Client: How does an antibody grip a site where oily side chains lie among charged ones? The target is the inhibitor I9 domain of subtilisin-like protease 3 from Arthroderma benhamiae, and the binder is an antibody Fv.

Target: SYIVVMKDGVTAEDFDSHISSVAATHSLNKAKRGSETVGHKDSFNINGWRAYNGHFDEATIESILKDDKVNYVEHDRVVKLA

Starting design: VH: QVQLQESGPGLVAPSQSLSITCTVSGFSLTDYYVNWVRQPPGKGLEWLGMIDEDGDTYYNSALKSRLSISKDNSKSQVFLKMNSLHTDDTARYYCARKELMILNYWGQGTTLTVSS VL: DIVLTQSPASLSASVGETVTITCRASGNAYKLLAWYQQKQGKSPQLLVYYVNRLADGVPSRFSGSGSGTQYSLKINSLQPEDFGSYYCQHSELSSQTFGGGTKLEIK

Modelled complex:
């Protein structure tokens, strides 16, 4: 499970557009690979701070990291630390 | 804890074949890519190839005709094979785990010397 | 495939100096650019990823920057432990590319 954090100043419209693009990419990869990954799960919007989590394969992660509106991606911290 | 450890023959004659094993612990080979990188003495890093979680392989195009990467998920081992060795293949060979498009864990490497 | 041209190939500097190492990509590397430090006789270690994010435990005197085809690693106030080799690296889904390396030596 991964968390995707957007750059500061990303608007609600850009955030929604990004998530739609990720969902399309995920659906294409799932169809090709037969993957059981769920994709996007939850979104977070706190006064302009925007992030979302989900289960993505490396092809989708590459696409996310190529989006200029994305700040970074990391593992879900709960999974990483006991 | 994540660990990778390479083991190999140390010294091999030209024209023969190399086989190096990367033994991993702290993670499953069904969840991560493993990469092979080599470094000739006094020179830079050269990517050789990688194997993904499904067992698909990708190779440095300049070396592809001589390389084969495979793995055994149940033994937590990744294998690098290289045919038709030259003295130029003398190098330290590393395996490294890829995660989130980053090579974040490396083995300590094993040295291969190709000499008559 | 993207080619990375790293400069300088070697650099001599004194403790306390500030140095900058550059990495030029033959195409847009996006956020997929990292820097590794390698001390003599040791394995490479991740230093900076996603252009400008420091790996865990890396001191703040290191910083990465760049976009498009031009990337840099800056080391402020060099310490004795900073001498060694540095490599930039571009990651793709099906390949990895390293720069030629920069050897940072004590003056």
């Amino acid at each position: 499970s991964y968390i995707v954090v957007m750059k500061d100043g990303v608007t609600a419209e850009d955030f929604d557009s990004h998530i739609s693009s990720v969902a399309a990419t995920h659906s294409l990869n799932k169809a090709k690979r037969g993957s059981e990954t769920v994709g996007h799960k939850d979104s977070f919007n706190i006064n302009g701070w925007r992030a979302y989590n989900g289960h993505f394969d490396e092809a989708t992660i590459e696409s996310i990291l190529k989006d200029d509106k994305v700040n970074y991606v990391e593992h879900d911290r709960v999974v990483k630390l006991a | 804890q994540v660990q990778l450890q390479e083991s190999g023959p140390g010294l091999v004659a030209p024209s023969q074949s190399l086989s190096i094993t990367c033994t991993v612990s702290g993670f499953s080979l069904t969840d991560y890519y493993v990469n092979w990188v080599r470094q000739p003495p006094g020179k830079g890093l050269e990517w050789l190839g990688m194997i993904d979680e499904d067992g698909d392989t990708y190779y440095n195009s300049a070396l592809k005709s001589r390389l084969s990467i495979s793995k055994d998920n149940s033994k937590s081992q990744v294998f690098l094979k290289m045919n038709s060795l030259h003295t130029d293949d003398t190098a330290r060979y590393y395996c490294a785990r890829k995660e989130l498009m980053i090579l974040n864990y490396w083995g300590q490497g094993t040295t291969l010397t190709v000499s008559s | 495939d993207i080619v990375l041209t790293q400069s300088p190939a070697s650099l001599s500097a004194s403790v306390g100096e500030t140095v900058t190492i550059t990495c030029r990509a033959s195409g847009n590397a996006y956020k997929l650019l990292a820097w590794y430090q390698q001390k003599q006789g040791k394995s490479p270690q991740l230093l900076v990823y996603y252009v400008n994010r420091l790996a865990d435990g890396v001191p703040s005197r290191f910083s990465g920057s760049g976009s498009g085809t031009q990337y840099s690693l800056k080391i402020n106030s060099l310490q004795p432990e900073d001498f060694g080799s540095y490599y930039c690296q571009h990651s793709e889904l099906s390949s990895q590319t390293f720069g030629g390396g920069t050897k940072l030596e004590i003056k």

Consultant: It has to cover the nonpolar surface without stranding polar groups away from water. The site spans a helical face, including Glu58, Ile61, Glu62, Leu65 and Lys66, and a strand from Asn71 to His75, with Tyr2 and Arg33 also within reach. All structures and outcomes here are computed, not measured. Numbering is sequential along each chain rather than by an antibody scheme. Binder residues are marked heavy or light, and the rest are the target's.

Client: In CDR-H3, heavy Met101 lies against Glu62 and Leu65, and its backbone hydrogen-bonds to Glu58. Is predicted binding worse or better with heavy Met101Ile?

Consultant: Far worse. No reliable bound arrangement emerges, so there are no new contacts to inspect. Isoleucine branches next to the backbone and may not fit where flexible methionine does.

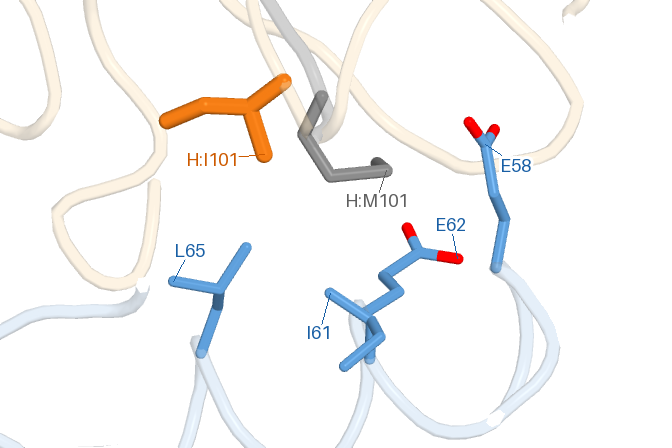
Heavy Met101Ile near Glu58, Ile61, Glu62 and Leu65, with the old side chain gray, the new one orange and target residues blue. Throughout, dashed lines are the polar contacts of just the one model drawn; the text goes by what most predictions agree on, which may be fewer bonds.

Client: Light Leu93, in CDR-L3, touches Glu58 and Ala59, with a backbone hydrogen bond to Glu62. Is light Leu93His a stronger or weaker predicted binder than the running best?

Consultant: Neither, about on par. Histidine keeps those contacts and adds a hydrogen bond to Glu62, which perhaps only replaces one with water. Leucine stays.

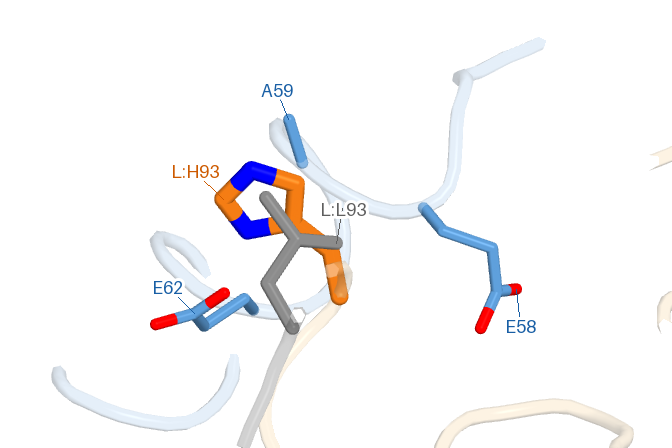
Light Leu93His with Glu58, Ala59 and Glu62.

Client: Light Lys31, in CDR-L1, meets Leu65, Val70 and Asn71 and hydrogen-bonds to the Val70 backbone, but sits near the like charge of Lys7. Say whether light Lys31Tyr raises predicted binding.

Consultant: It doesn't; binding is flat. Tyrosine removes the repulsion and adds backbone hydrogen bonds with Leu65 and Asn71. However, heavy Glu99 loses His75 and heavy Leu100 loses Val73, so gains may be offset along the strand. Lysine stays.

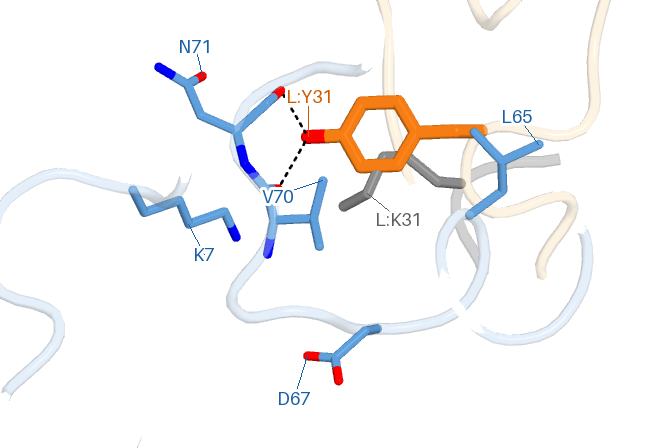
Light Lys31Tyr with Lys7, Leu65, Val70 and Asn71.

Client: Heavy Glu53, in CDR-H2, only grazes Arg33. Is heavy Glu53Gln expected to bind more strongly than the running best?

Consultant: No, equivalently. Glutamine makes no lasting contact, and so marginal a charge probably contributed little.

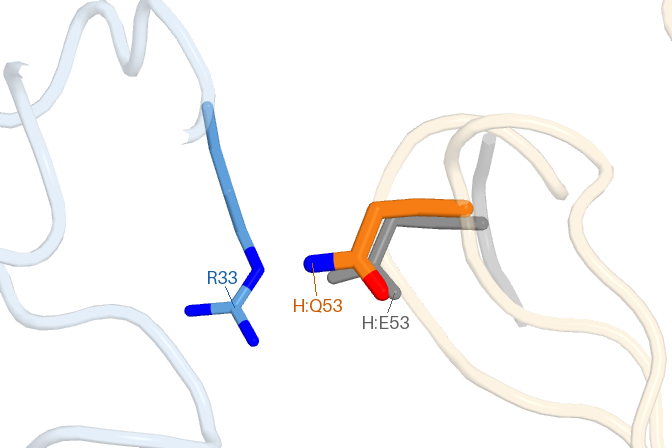
Heavy Glu53Gln with Arg33.

Client: Heavy Tyr33, in CDR-H1, rests against Glu58. Is modelled binding worse or better with heavy Tyr33Asp?

Consultant: Neither; unchanged. Aspartate puts a negative charge near Glu58, as heavy Glu53 now does too, but heavy Lys98 forms a salt bridge with Glu58 that may compensate. The starting design remains the running best.

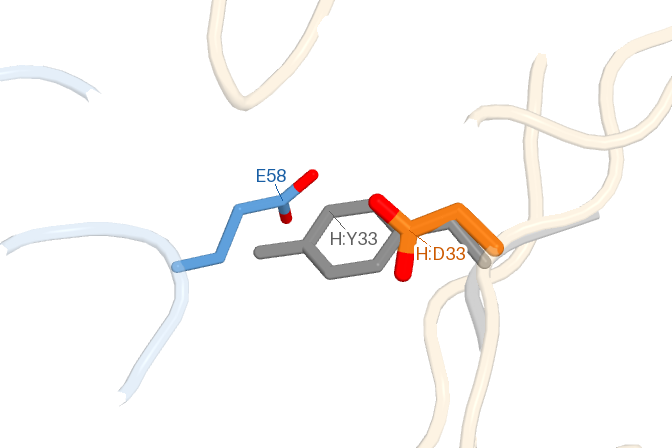
Heavy Tyr33Asp with Glu58.

Client: Heavy Leu100, in CDR-H3, nestles among Tyr2, Ile61, Val73 and Glu74, its backbone bonded to Glu58. Is heavy Leu100Phe predicted to be stronger or weaker than the running best?

Consultant: Much weaker. Phenylalanine retains only Tyr2 and the backbone bond, while light Lys31 loses Asn71 and light Tyr50 loses Tyr72. The ring is probably too bulky to settle between helix and strand, and disturbs the light chain's fit too.

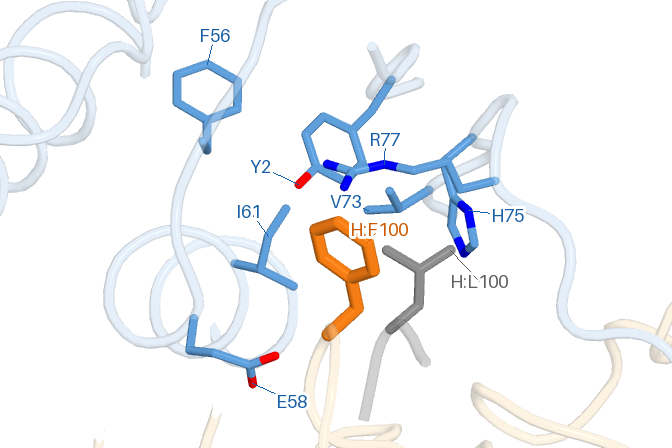
Heavy Leu100Phe with Tyr2, Glu58, Ile61 and Val73.

Client: Heavy Asp54, in CDR-H2, forms a salt bridge with Arg33. Say whether heavy Asp54Tyr raises computed binding.

Consultant: It does, and this becomes the running best. Tyrosine lies against Arg33 and hydrogen-bonds to Asp57, while heavy Asp56 takes up a salt bridge with Arg33. Aromatic rings pair well with arginine, so the loop likely gains contact surface without giving up charge pairing.

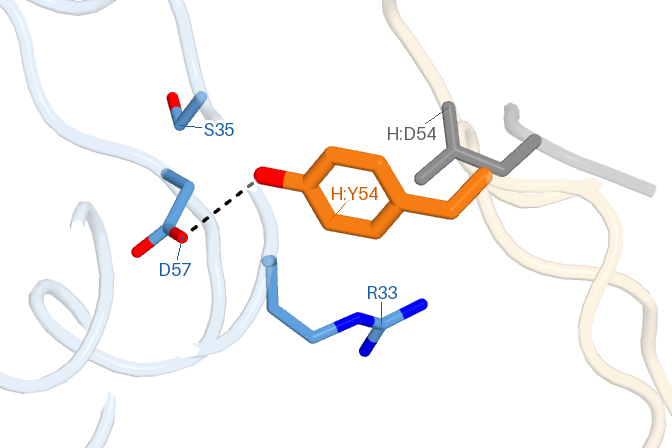
Heavy Asp54Tyr with Arg33, Ser35 and Asp57.

Client: With heavy Tyr54 in place, light Lys31 still meets Leu65, Val70 and Asn71. Is light Lys31Tyr now a stronger predicted binder than the running best?

Consultant: No, weaker. It makes the same added backbone bonds, and again contacts with His75 and Val73 suffer. This time heavy Asp56 also loses its bridge to Arg33, though heavy Glu53 gains one. The ring may shift the binder in a way that suits the altered CDR-H2 less well.

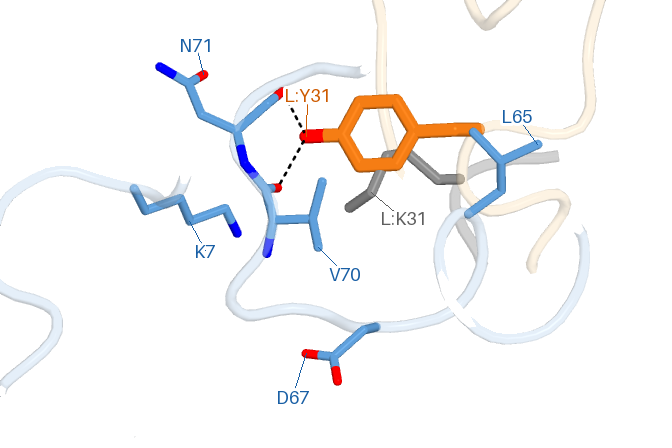
Light Lys31Tyr in the heavy Tyr54 design, with Lys7, Leu65, Val70 and Asn71.

Client: Back to light Leu93, beside Glu58, Ala59 and Glu62. Is expected binding worse or better with light Leu93Asp?

Consultant: Neither; unchanged. Aspartate gives up Glu58, hydrogen-bonds to the Ala59 backbone and keeps the backbone bond to Glu62. That bond survives with leucine, histidine and aspartate, which suggests the side chain is secondary here.

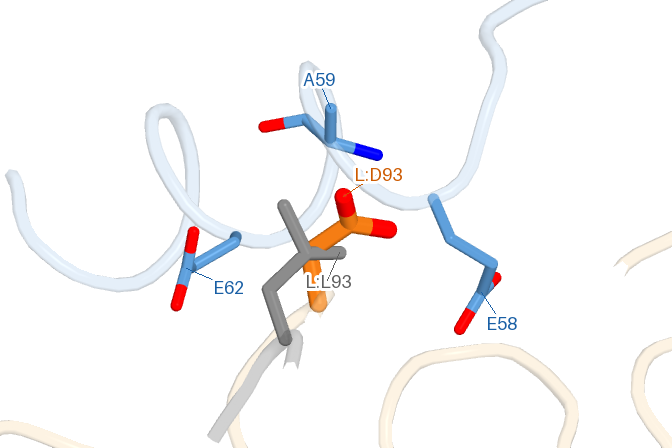
Light Leu93Asp with Glu58, Ala59 and Glu62.

Client: Light Tyr50, in CDR-L2, spans Leu65, Tyr72 and Val73. Is light Tyr50Leu a stronger or weaker predicted binder than the running best?

Consultant: Weaker. Leucine keeps Leu65 and Tyr72 but misses Val73, and light Lys31 slips off Leu65 and Asn71. It apparently gives up reach to the strand and offers nothing in return.

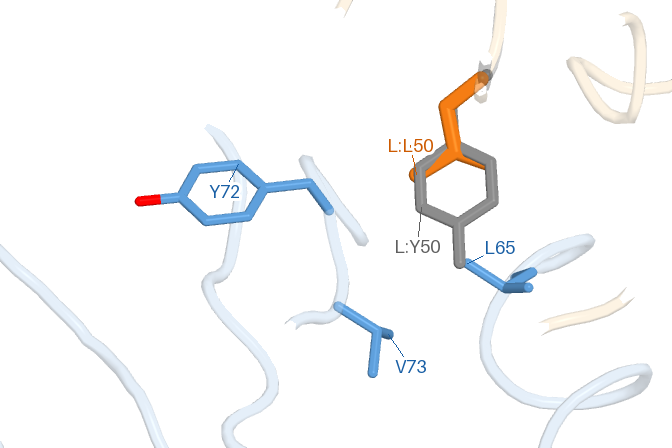
Light Tyr50Leu with Leu65, Tyr72 and Val73.

Client: Light Leu32, in CDR-L1, sits against Leu65 and Lys66. Say whether light Leu32Tyr raises modelled binding.

Consultant: It doesn't; it lowers it sharply. Tyrosine keeps both contacts and hydrogen-bonds to the Leu65 backbone, but the binder shifts on the target. Heavy Leu100 loses Ile61 and Val73, and heavy Glu99 no longer rests on His75. The larger side chain likely levers CDR-H3 out of place.

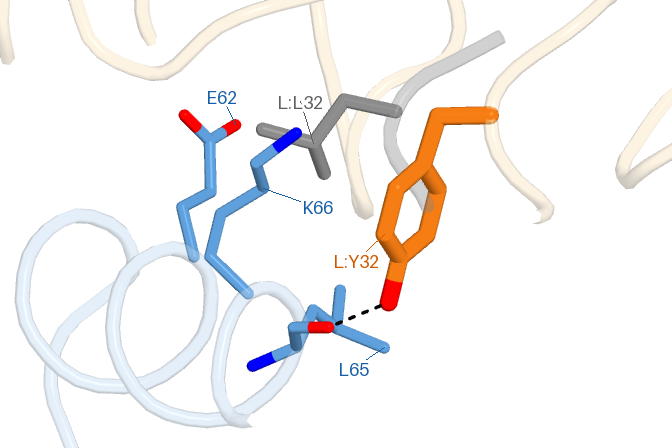
Light Leu32Tyr with Glu62, Leu65 and Lys66.

Client: Consider heavy Tyr33 again, against Glu58. Is heavy Tyr33Phe a stronger predicted binder than the running best?

Consultant: No, equivalent. The ring still meets Glu58, so the hydroxyl seems dispensable. Given the aspartate result, even the ring may be optional.

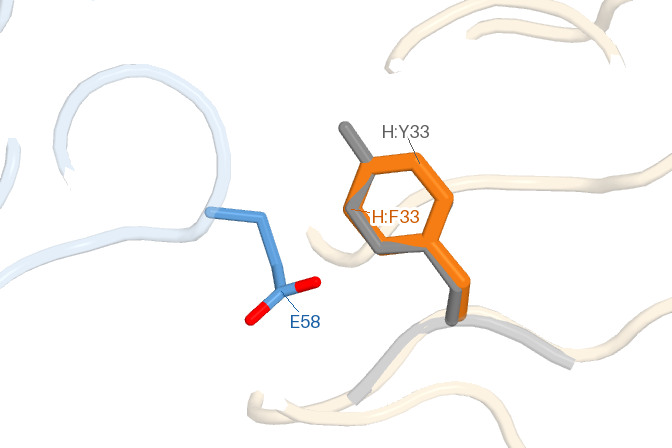
Heavy Tyr33Phe with Glu58.

Client: Heavy Glu99, in CDR-H3, touches His75 and hydrogen-bonds to it. Is computed binding worse or better with heavy Glu99Asp?

Consultant: Neither; unchanged. The shorter acid keeps both interactions, so either length seems to serve.

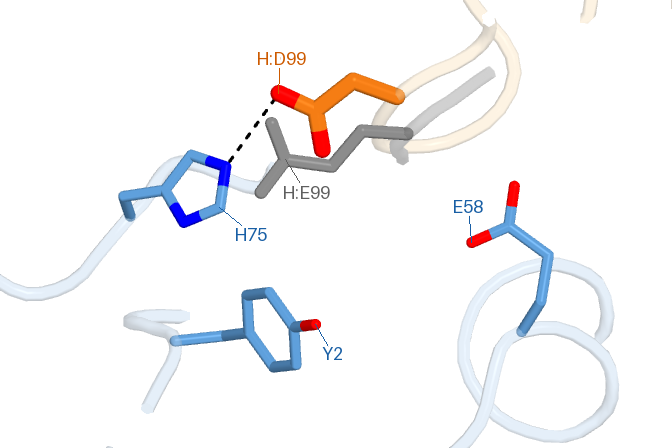
Heavy Glu99Asp with Tyr2, Glu58 and His75.

Client: In the running best, heavy Asp52 of CDR-H2 has a salt bridge to Arg33. Is heavy Asp52Met expected to be a stronger or weaker binder?

Consultant: Neither, about on par. Methionine only brushes Arg33, but heavy Glu53 forms a bridge instead. The acids on this loop appear able to cover for one another.

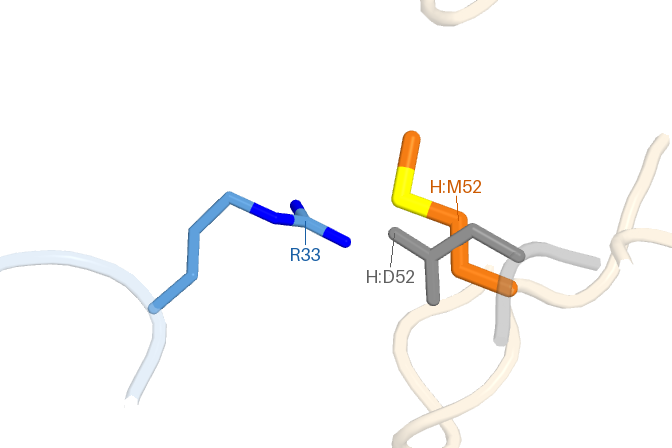
Heavy Asp52Met with Arg33.

Client: Light Arg53, in CDR-L2, lies along Tyr72. Say whether light Arg53Val raises predicted binding.

Consultant: It doesn't; it lowers it. Valine makes no lasting target contact, and light Lys31 loses its packing against Leu65. Arginine's length is probably what lets it reach the ring.

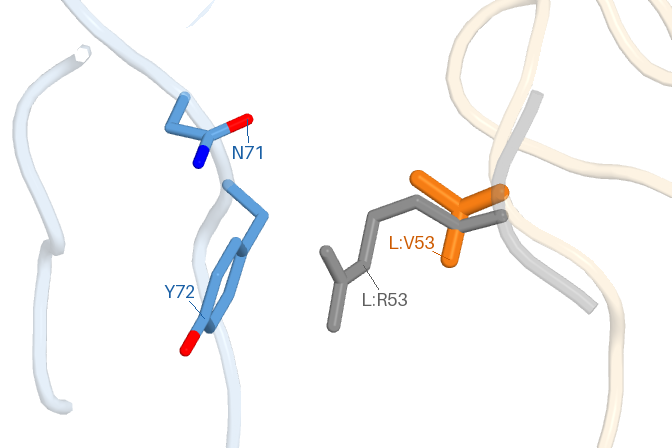
Light Arg53Val with Asn71 and Tyr72.

Client: Light Leu33, in CDR-L1, has no consistent contact with the target. Is light Leu33Phe a stronger modelled binder than the running best?

Consultant: No, equivalent. Phenylalanine doesn't engage the target either, and the added bulk seems to leave the interface undisturbed.

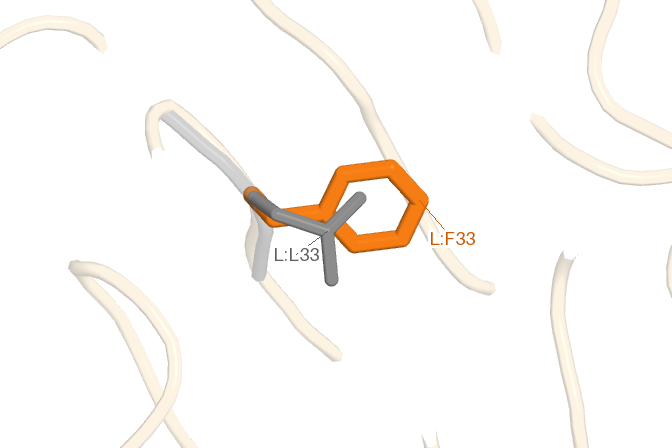
Light Leu33Phe, with no target residue close enough to draw.

Client: Light Tyr30, in CDR-L1, leans on Lys66. Is predicted binding worse or better with light Tyr30His?

Consultant: Neither; unchanged. Histidine keeps the contact, so a smaller ring apparently suffices. Heavy Asp54Tyr is still the only change carried forward.

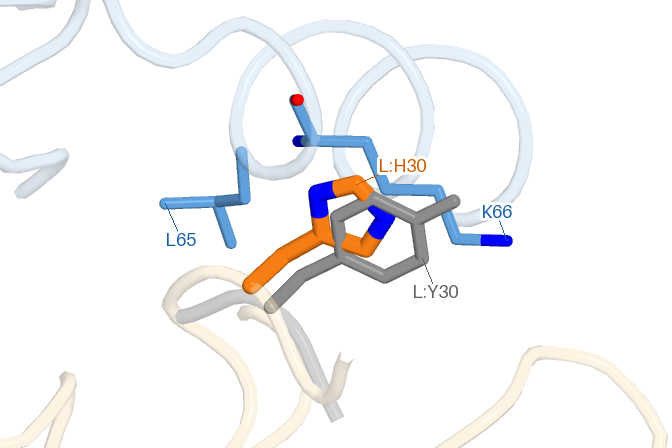
Light Tyr30His with Leu65 and Lys66.

Client: Return to light Tyr50, across Leu65, Tyr72 and Val73. Is light Tyr50Gln a stronger or weaker predicted binder than the running best?

Consultant: Stronger, and it is kept. Glutamine gives up Tyr72 but holds Leu65 and Val73, and hydrogen-bonds to the Val73 backbone. Light Lys31 trades its bond to the Val70 backbone for bonds to those of Leu65 and Asn71. An amide suits a strand's free backbone groups, which plausibly explains why glutamine helps where nonpolar leucine hurts.

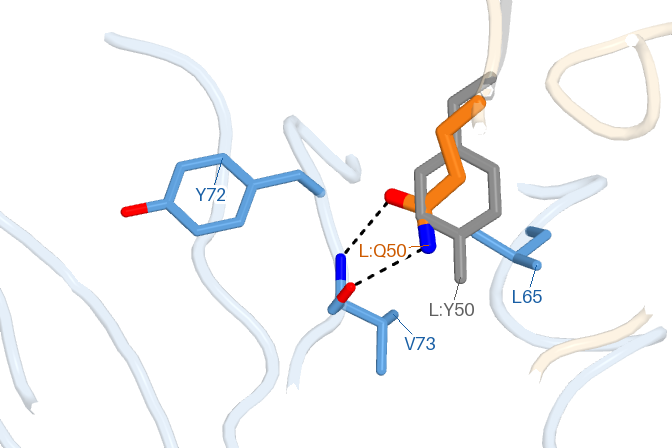
Light Tyr50Gln with Leu65, Tyr72 and Val73.

Client: Which design is best overall?

Consultant: The one with heavy Asp54Tyr/light Tyr50Gln. It is predicted to bind far better than the start, though its modelled interface is only moderately confident.

Final design: VH: QVQLQESGPGLVAPSQSLSITCTVSGFSLTDYYVNWVRQPPGKGLEWLGMIDEYGDTYYNSALKSRLSISKDNSKSQVFLKMNSLHTDDTARYYCARKELMILNYWGQGTTLTVSS VL: DIVLTQSPASLSASVGETVTITCRASGNAYKLLAWYQQKQGKSPQLLVYQVNRLADGVPSRFSGSGSGTQYSLKINSLQPEDFGSYYCQHSELSSQTFGGGTKLEIK

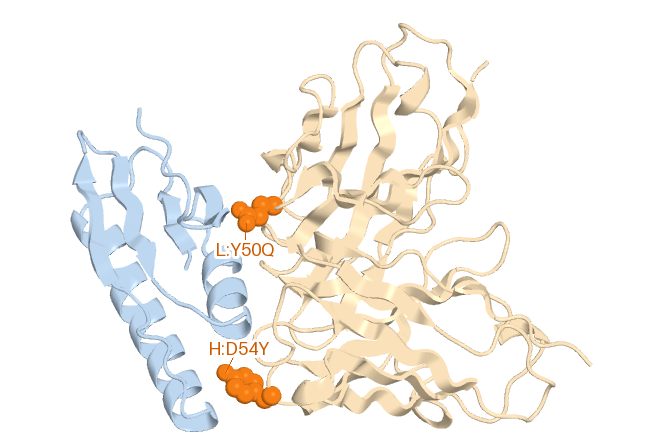
The final complex, with the target pale blue, the binder pale orange and the side chains that differ from the start as orange spheres.

Client: So what does this target want from a binder?

Consultant: The predictions favor a closely fitted nonpolar center: heavy Leu100 among Tyr2, Ile61 and Val73, with heavy Met101 and light Leu32 on Leu65. Along the strand they favor glutamine at light 50 to bond with the Val73 backbone, a long arginine at light 53 to reach Tyr72 and, in the final model, pair with Glu74, and either acid at heavy 99 for His75. At Arg33 they favor tyrosine at heavy 54 with acids nearby. Heavy 33, light 30 and light 93 tolerate the alternatives tried.

They disfavor large rings at heavy 100 and light 32, isoleucine at heavy 101, shorter nonpolar side chains at light 50 and 53, and tyrosine at light 31 once heavy Tyr54 is present. In these models, a new hydrogen bond is worth little if it comes at the cost of the central fit.